# Reading a nanobody interface on a carbohydrate-binding domain protein

The target is a carbohydrate-binding domain-containing protein from Eubacteriales, and the chain used here may be just one domain of it.

Target sequence: MKVGRIYKIDDFPWGRPDGSPESHAEIEFLEEGIFTILRSNEGNPRCTVTMTNGPVYQDSCMEFFFCPCPEQSIAYYNFELNALGTLYVGFSPDGTRKMSSAVDPAELIGKISVHSHIDRENCFWNVSFLIPYDFIRRRMPDFKGKKQKYITGNFYKCGDYTENPHYAVWNHIDSNIITKPDFHVAKYFGKIEL

Starting nanobody: QVQLVESGGGLVQAGGSLRLSCAASGITFSFYIMAWYRQDPGKQRALVARIYPNGKIYYDDSVKGRFTISRDNAKNTVHLQMNSLKPEDTAVYYCNALSTLTFRHYWGQGTQVTVSS

Predicted starting complex, target first:
């Protein structure tokens, strides 16, 4: 049985700058939560944000946005991490950026398992983290955990203050409609089957 | 090559205790999530306990308060202290290592635990 699925973050709706890294995500539904690895061949990641729920998008950053209960609600979580494993978690109750806000750091610190690794010699960095099903259910009580048939979501790579700012997605976003980089676009989430 | 070797299984009376050990080679624990699974005859392996590199622990509800998982990063070992054992705890117990870099699972050969009435 496969232990995970690979999601290539290789689509650049707003153009691909020279030197943009290759990135991917892998996920596995464990007994207690969604285990995610985000990996990029970015050999010299920008790493300045150290505070939980800080502006990690300014650094070399990878992101997992997902709607846990797509048949009932467009509400979504966003998990965003730099190469230090500094974590931002937001929730949008109505699927819009305007209503998105960071969750209380008390729900995250000591509660979300995060592991990070920067390998400058082999030119990659990688973060892994567990999203507990009980964490998801605090705002989305209908979420079925490991029995969930599917979720919707997207994976992103960015780095607003990196040497080469870039914006990559796994599931395509129509740049004729979303004309500037914007990841808070739940209607463009792809299907992720369990 | 990652290798996991379990020890500490055996026969014990109900109410007794056992301490399982798993010695790992070819890995550094800082990259691995460690776990104990059990397997009953004719059934799939089921999680008993998992311990993350940052020390976060998950237990199956059936063992909470009776079993304790721990890791020793200096010795590359993980342990399962099994107290207040019940006949229902009888199974083959497997050590598992899950890479935080590659998603690969590695398994030991298992150690038998038998709890008699």
């Amino acid at each position: 049985m496969k232990v995970g699925r690979i999601y290539k973050i290789d689509d650049f709706p707003w153009g691909r700058p020279d030197g943009s890294p290759e990135s991917h995500a892998e996920i596995e539904f464990l007994e207690e939560g969604i285990f995610t690895i985000l990996r990029s061949n970015e050999g010299n990641p920008r790493c300045t944000v150290t505070m939980t729920n800080g502006p990690v998008y300014q650094d070399s950053c990878m992101e997992f946005f997902f709607c846990p209960c797509p048949e009932q609600s467009i509400a979504y979580y966003n998990f965003e991490l730099n190469a230090l494993g500094t974590l931002y978690v937001g929730f949008s109750p109505d699927g819009t950026r305007k209503m998105s806000s960071a969750v209380d750091p008390a729900e995250l610190i000591g509660k979300i398992s995060v592991h990070s690794h920067i390998d400058r010699e082999n030119c990659f960095w990688n973060v892994s983290f567990l999203i507990p099903y009980d964490f998801i259910r605090r705002r989305m009580p209908d979420f079925k955990g490991k029995k969930q048939k599917y979720i919707t979501g997207n994976f992103y790579k960015c780095g607003d203050y990196t040497e080469n700012p870039h914006y990559a997605v796994w599931n395509h976003i129509d740049s004729n409609i979303i004309t500037k980089p914007d990841f808070h676009v739940a209607k463009y989430f792809g299907k992720i089957e369990l | 090559q990652v290798q996991l070797v379990e020890s500490g299984g055996g026969l014990v009376q109900a109410g007794g205790s056992l301490r399982l050990s798993c010695a790992a080679s070819g890995i550094t624990f800082s990259f691995y999530i460690m776990a104990w699974y059990r397997q009953d005859p004719g059934k799939q392996r089921a999680l008993v306990a998992r311990i993350y590199p940052n020390g976060k622990i998950y237990y199956d509800d059936s063992v909470k308060g009776r079993f304790t998982i721990s890791r020793d990063n200096a010795k590359n070992t993980v342990h399962l202290q099994m107290n207040s054992l019940k006949p229902e705890d009888t199974a083959v117990y497997y050590c598992n290592a899950l890479s935080t870099l590659t998603f690969r699972h590695y398994w030991g050969q298992g150690t038998q635990v038998t709890v008699s009435s």

The site spans several strands and nearby loops. It combines acidic target residues (E26, E28, E31, E32), hydrophobic ones (L30, F35, I37, F124, L130) and polar ones (S113, H115, H117, N126). Numbering is sequential along each chain and follows no antibody scheme.

All structures and outcomes here are computed rather than measured, with each effect resting on how a structure prediction model rates the interface. Every design is made from the best one so far, called the incumbent, and compared with it. Mutations are always in the binder.

## 1. L101→Q and F103→W

Q: How does the starting nanobody respond to L101→Q and F103→W in CDR3?

A: The design ranks far worse, with no reliable pose. Originally, binder L101 rests on target H117, and binder F103 lies against target E26, I27, E28, F35 and I37. Glutamine adds polarity and tryptophan adds bulk, but their effects cannot be separated.

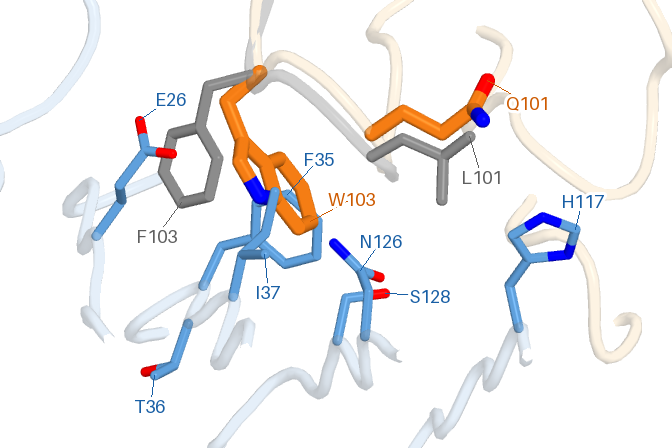
L101→Q and F103→W are overlaid on the earlier pose, with old side chains gray, new ones orange, and target residues including F35, I37 and H117 blue. Dashes in these pictures mark polar contacts in a single prediction; only those that persist from model to model count as bonds in the text.

## 2. I33→F and Y52→F

Q: What follows from I33→F in CDR1 with Y52→F in CDR2?

A: Predicted affinity decreases sharply, and the binder's placement becomes uncertain. In the incumbent, binder I33 touches target F35, while binder Y52 hydrogen-bonds to target E32 and leans on S113 and L130. Phenylalanine lacks the hydroxyl for that bond, and a ring at position 33 may also cause crowding.

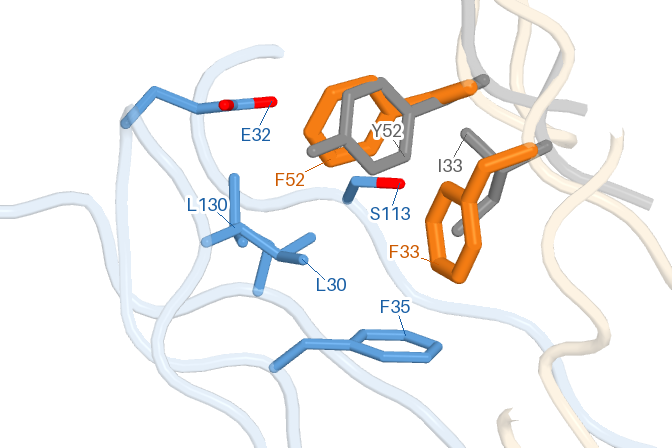
I33→F and Y52→F appear on the earlier pose near target E32, F35, S113 and L130.

## 3. Y58→E and S99→R

Q: Where does a design with Y58→E in CDR2 and S99→R in CDR3 stand?

A: It scores far below the incumbent and yields no trustworthy complex. Binder Y58 had rested against target E32, where glutamate could be repelled. Binder S99 only grazed target F35 and I37, a hydrophobic patch that may not suit a long, charged arginine.

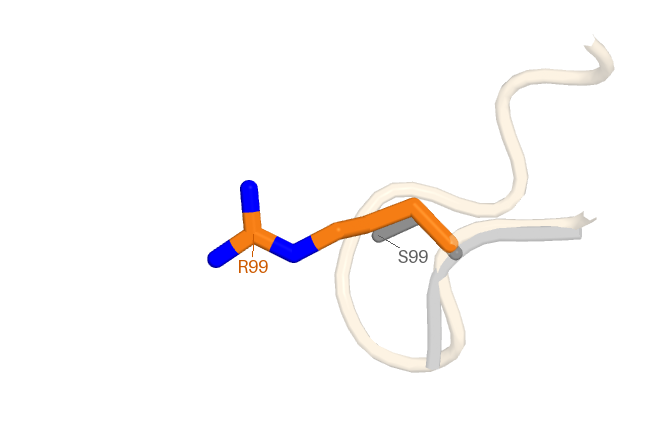
S99→R is laid onto the earlier pose, with no target residue near enough to draw.

## 4. Y52→R and F103→H

Q: What is the effect of Y52→R in CDR2 plus F103→H in CDR3?

A: The design is predicted to bind far worse. It replaces both the tyrosine bonded to target E32 and the phenyl ring covering target F35 and I37. Arginine might seem a natural partner for glutamate, but no dependable pose emerges to show such a pairing.

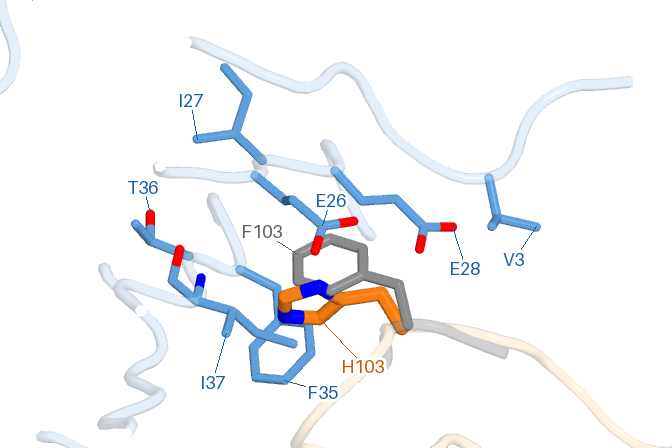
F103→H is superimposed on the earlier pose beside target E26, E28, F35 and I37.

## 5. Y58→D and F103→T

Q: How do Y58→D in CDR2 and F103→T in CDR3 fare together?

A: Predicted affinity is much lower, and the new contacts cannot be assigned. Aspartate would bring negative charge to where tyrosine met target E32, while threonine would cover less of target F35 and I37. Either mutation could be responsible.

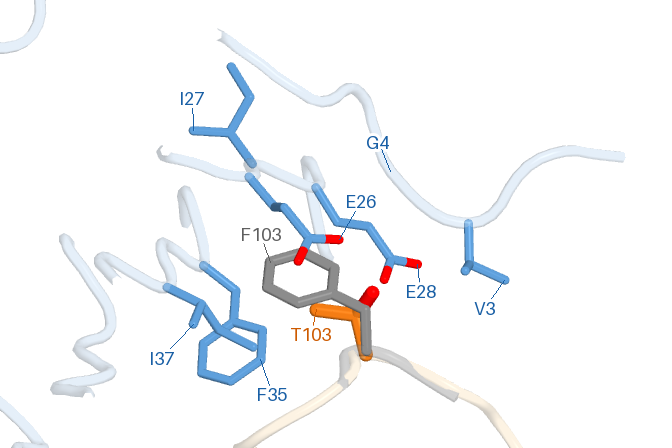
F103→T is set on the earlier pose among target E26, I27, E28, F35 and I37.

## 6. K56→W

Q: What does K56→W in CDR2 do by itself?

A: The design ranks better and becomes the incumbent. Tryptophan, like lysine before it, only brushes target G110 and K111, and binder P53 loses its contact with target H115. The contacts do not explain the gain, although removing a positive charge near target K111 may help.

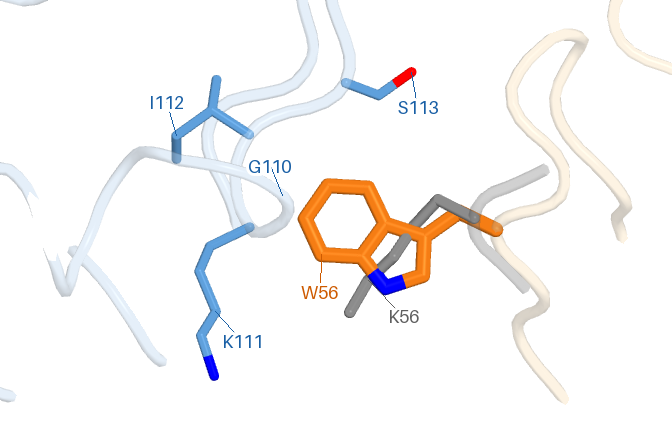
K56→W is shown with target G110, K111, I112 and S113.

## 7. Y52→D and L101→R

Q: With W56 carried forward, what comes of Y52→D in CDR2 and L101→R in CDR3?

A: This pair scores far below the incumbent. Binder D52 hydrogen-bonds to target S113 but gives up tyrosine's contacts with E32 and L130. Binder R101 gains a hydrogen bond to target H117 and loses the backbone bond to N126. The pose shifts, taking binder F31 off target H115 and H117 and breaking the bond from binder T100 to H115. The new hydrogen bonds apparently cannot offset these losses.

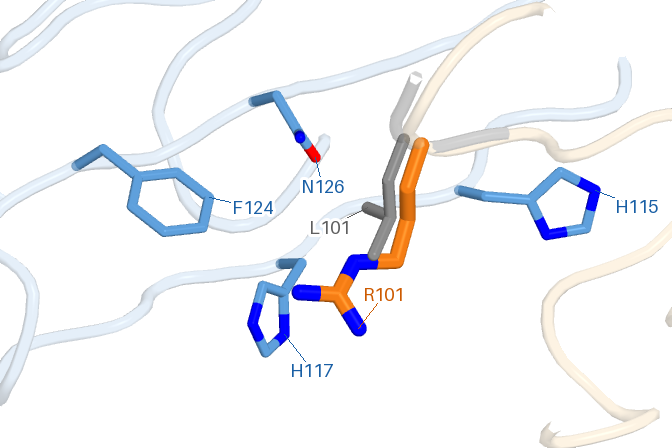
L101→R is shown beside target H115, H117, F124 and N126.

## 8. F31→W and L101→I

Q: How does the prediction respond to F31→W in CDR1 and L101→I in CDR3?

A: Predicted affinity increases, and both mutations are kept. Binder W31 lies against target H115 and H117, as phenylalanine did, but offers a broader ring. Binder I101 retains the contact with target H117 and adds F124, though its backbone bond to N126 is gone. Fuller nonpolar packing is a plausible cause, but neither mutation can be credited alone.

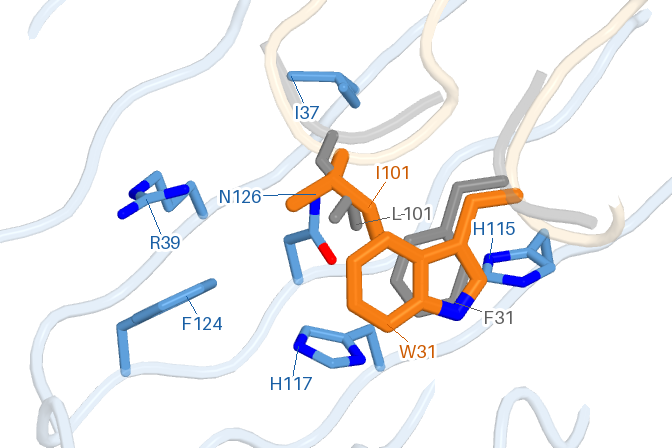
F31→W and L101→I appear with target H115, H117, F124 and N126.

## 9. R50→K and N54→K

Q: What happens when CDR2 takes R50→K and N54→K?

A: The design ranks far worse and has no convincing binding geometry. In the incumbent, binder R50 touches target L30 and forms a salt bridge with E32, while binder N54 sits against target S113. Lysine keeps arginine's charge but lacks its flat group of hydrogen-bond donors. That may matter, as may the added charge at position 54.

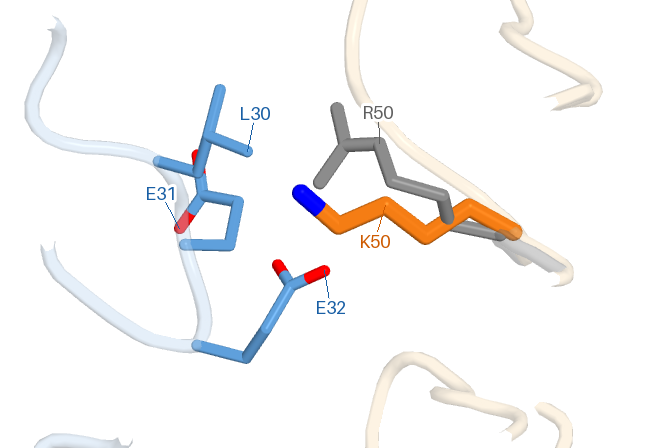
R50→K is overlaid on the earlier pose near target L30, E31 and E32.

## 10. T100→I and T102→R

Q: How does a design with T100→I and T102→R in CDR3 compare?

A: It is predicted to bind worse. Binder I100 touches target F35 and H115, but threonine's hydrogen bond to H115 and backbone bond to N126 disappear. Position 102 only skims target E26 and I37 either way. Elsewhere, binder L98 gains contact with target L30, and binder Y52 leaves target S113. The lost hydrogen bonds may outweigh the added packing.

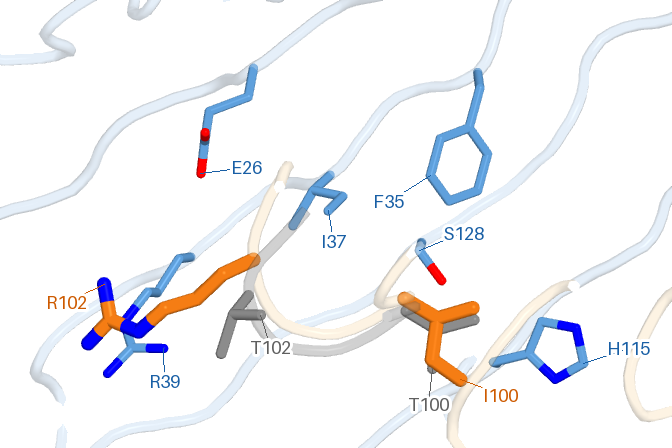
T100→I and T102→R are drawn with target E26, F35, I37 and H115.

## 11. Y52→N and S99→I

Q: What results from Y52→N in CDR2 and S99→I in CDR3?

A: Predicted affinity decreases steeply, leaving no reliable pose. Asparagine can form hydrogen bonds, but is probably too short to span target E32, S113 and L130 as tyrosine does. Isoleucine also adds bulk where serine scarcely met target F35 and I37.

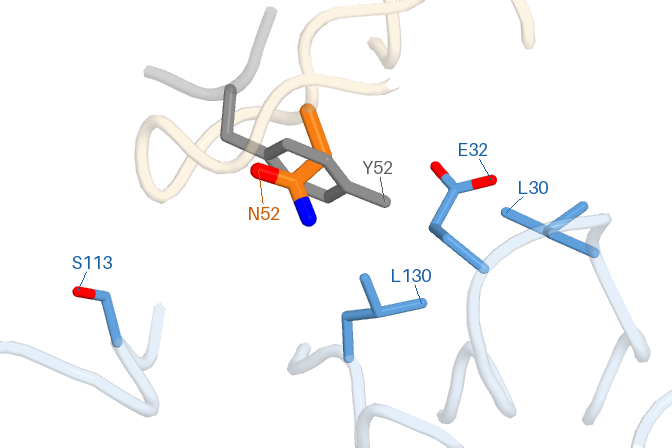
Y52→N is shown near target L30, E32, S113 and L130.

## 12. Y58→W

Q: Does Y58→W alone, in CDR2, change the ranking?

A: Yes, the design ranks worse. Both rings rest against target E31 and E32, so the contacts offer no clear explanation. A larger aromatic side chain is not automatically a better fit.

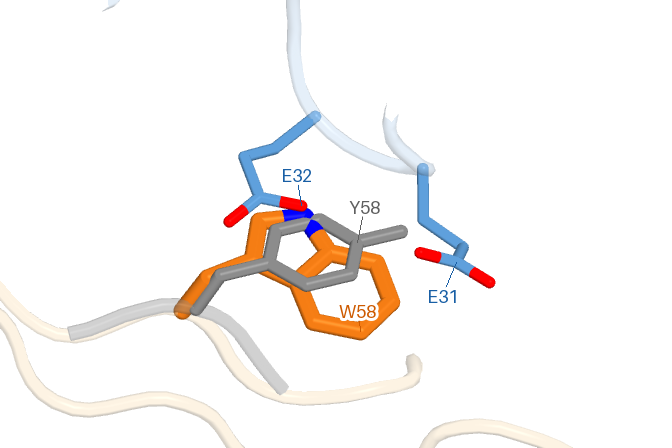
Y58→W appears beside target E31 and E32.

## 13. R50→W and Y58→E

Q: What do R50→W and Y58→E, both in CDR2, produce?

A: The result scores far below the incumbent and cannot be placed with confidence. Tryptophan cannot reproduce the salt bridge from binder R50 to target E32, and glutamate replaces a ring that met target E31 and E32. Both mutations make the binder more negative opposite an acidic loop, a likely mismatch.

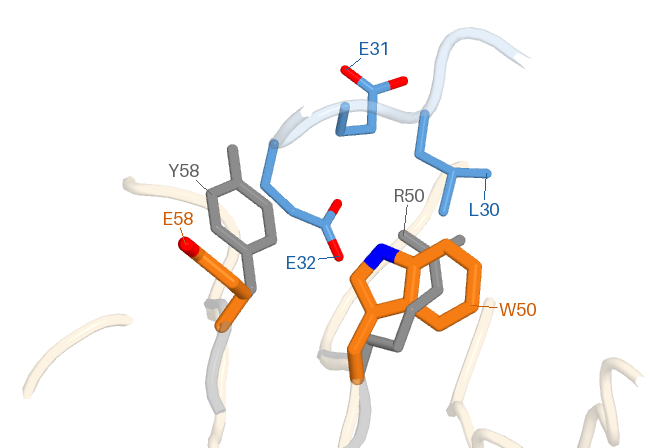
R50→W and Y58→E are laid onto the earlier pose by target L30, E31 and E32.

## 14. Y52→W and Y58→I

Q: How does CDR2 take Y52→W together with Y58→I?

A: Predicted affinity is far lower. Binder W52 keeps touching target S113 and L130 and also reaches L30 and F35, but loses the hydrogen bond to E32. Binder I58 contacts target E32 but not E31. Target H115 gains binder P53 as a partner and loses W31. Wider packing seems a poor substitute for the two tyrosines.

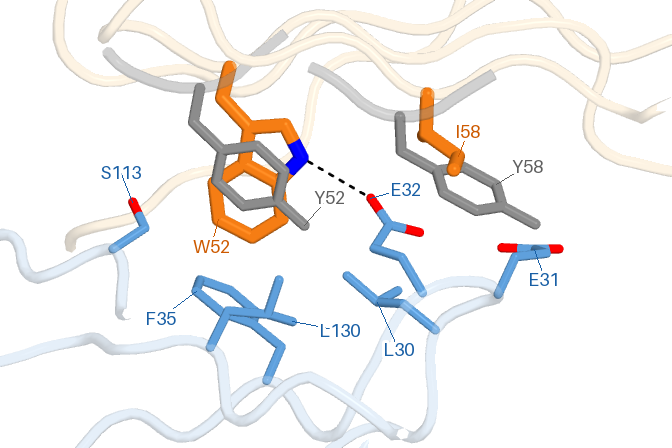
Y52→W and Y58→I are shown among target L30, E31, E32, F35 and L130.

## 15. W56→I and F103→A

Q: What is the outcome of W56→I in CDR2 with F103→A in CDR3?

A: The design is predicted to bind better and takes over as incumbent. In the outgoing incumbent's model, binder W56 lies against target E32 and L130, whereas I56 settles on target K111 and S113. Binder A103 gives up phenylalanine's broad contact and only grazes target E26, E28, F35 and I37, while binder L98 picks up target L30.

The gain could come from either mutation. Still, the ring at position 103 is dispensable here, which cautions against blaming its loss for designs 1, 4 and 5.

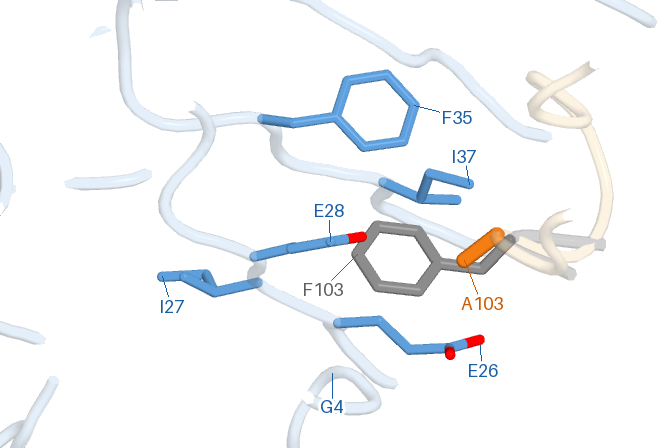
F103→A is drawn with target E26, I27, E28, F35 and I37.

## 16. Y52→E

Q: With I56 and A103 in place, what does Y52→E in CDR2 do?

A: It scores below the incumbent. Glutamate hydrogen-bonds to target S113 and H115, replacing tyrosine's bond to E32 and its packing against S113 and L130. Binder N54 and T100 gain hydrogen bonds, but binder W31 leaves target H115 and binder R50 leaves target L30. This single mutation suggests that tyrosine's ring and hydroxyl suit the spot better than an acid does.

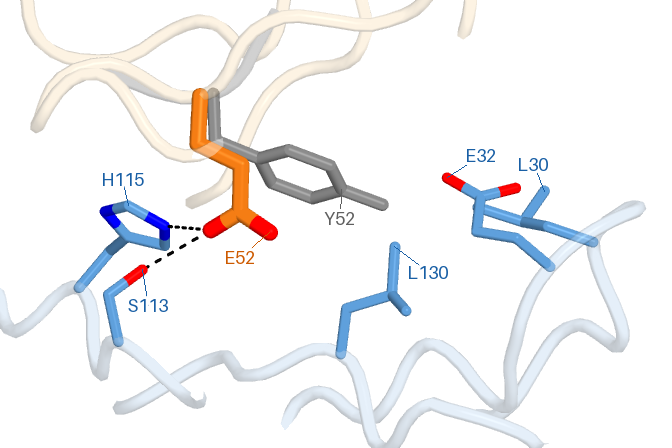
Y52→E appears with target L30, E32, S113, H115 and L130.

## 17. I33→P and L98→I

Q: How do I33→P in CDR1 and L98→I in CDR3 affect the design?

A: Predicted affinity decreases. Binder P33 makes no lasting target contact where isoleucine touched F35, while binder I98 preserves leucine's contacts with target L30 and F35. Binder R50 also loses its salt bridge to target E31 and its packing against L30 and E32. Proline may disturb the local backbone, though its effect is not isolated.

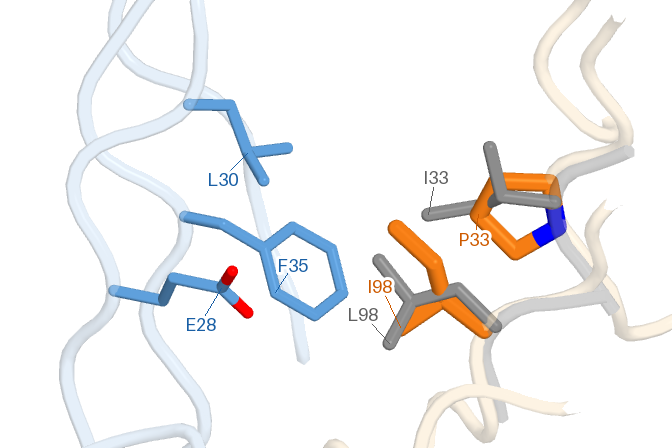
I33→P and L98→I are shown near target E28, L30 and F35.

## 18. S99→N

Q: Where does S99→N in CDR3 leave the design?

A: It ranks about the same, so the incumbent stays. Serine grazes target F35 and I37, and asparagine grazes only I37. Binder T100 gains a backbone hydrogen bond to target S128 without evident benefit. This marginal position seems to tolerate a modest polar exchange.

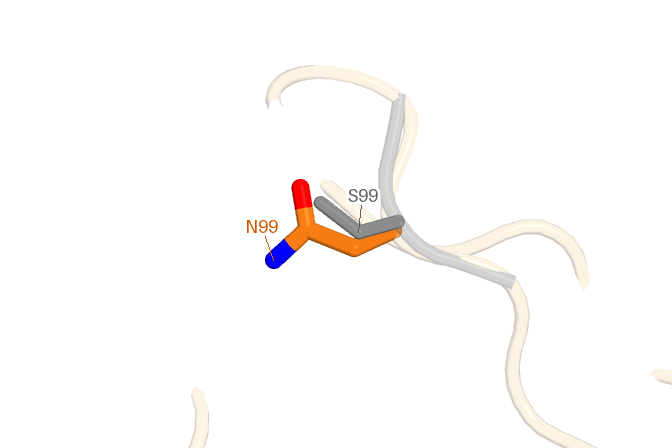
S99→N is shown with no target residue close enough to include.

## The resulting nanobody

Design 15 is the best overall. It carries F31→W, K56→I, L101→I and F103→A, ranks far better than the start, and has a confidently predicted interface.

Final sequence: QVQLVESGGGLVQAGGSLRLSCAASGITFSWYIMAWYRQDPGKQRALVARIYPNGIIYYDDSVKGRFTISRDNAKNTVHLQMNSLKPEDTAVYYCNALSTITARHYWGQGTQVTVSS

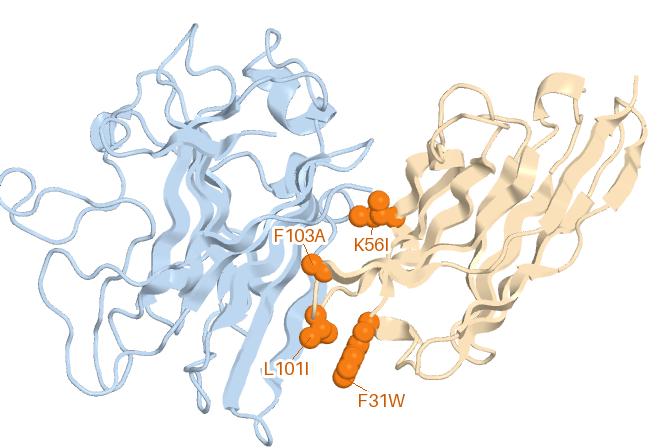
The whole final complex shows the target in pale blue and the binder in pale orange, with side chains that differ from the start as orange spheres.

## What this target wants from a binder

At the target's acidic E31 and E32, the predictions favor three binder residues: R50 for salt bridges, Y52 for a hydrogen bond to E32 and packing on nearby S113 and L130, and Y58 for ring contact. Single mutations support both tyrosines, whereas the evidence for R50 comes only from pairs.

Around target H115, H117 and F124, they favor a broad aromatic at binder position 31, a hydrogen-bonding threonine at 100 and a branched hydrophobic residue at 101. Binder I33 and L98 cover target F35, with L98 also reaching L30. Isoleucine at 56 with alanine at 103 is favored as a pair. Binder H105 bonds to target E28, and framework residues touch target M1 and E31, but these positions are untested.

The predictions argue against acidic side chains at binder positions 52 and 58, against replacing R50, and against trading the hydrogen bonds of Y52 or T100 for more bulk. Phenylalanine or proline at 33 and large residues at 99 also deserve caution, although each appears only alongside another mutation.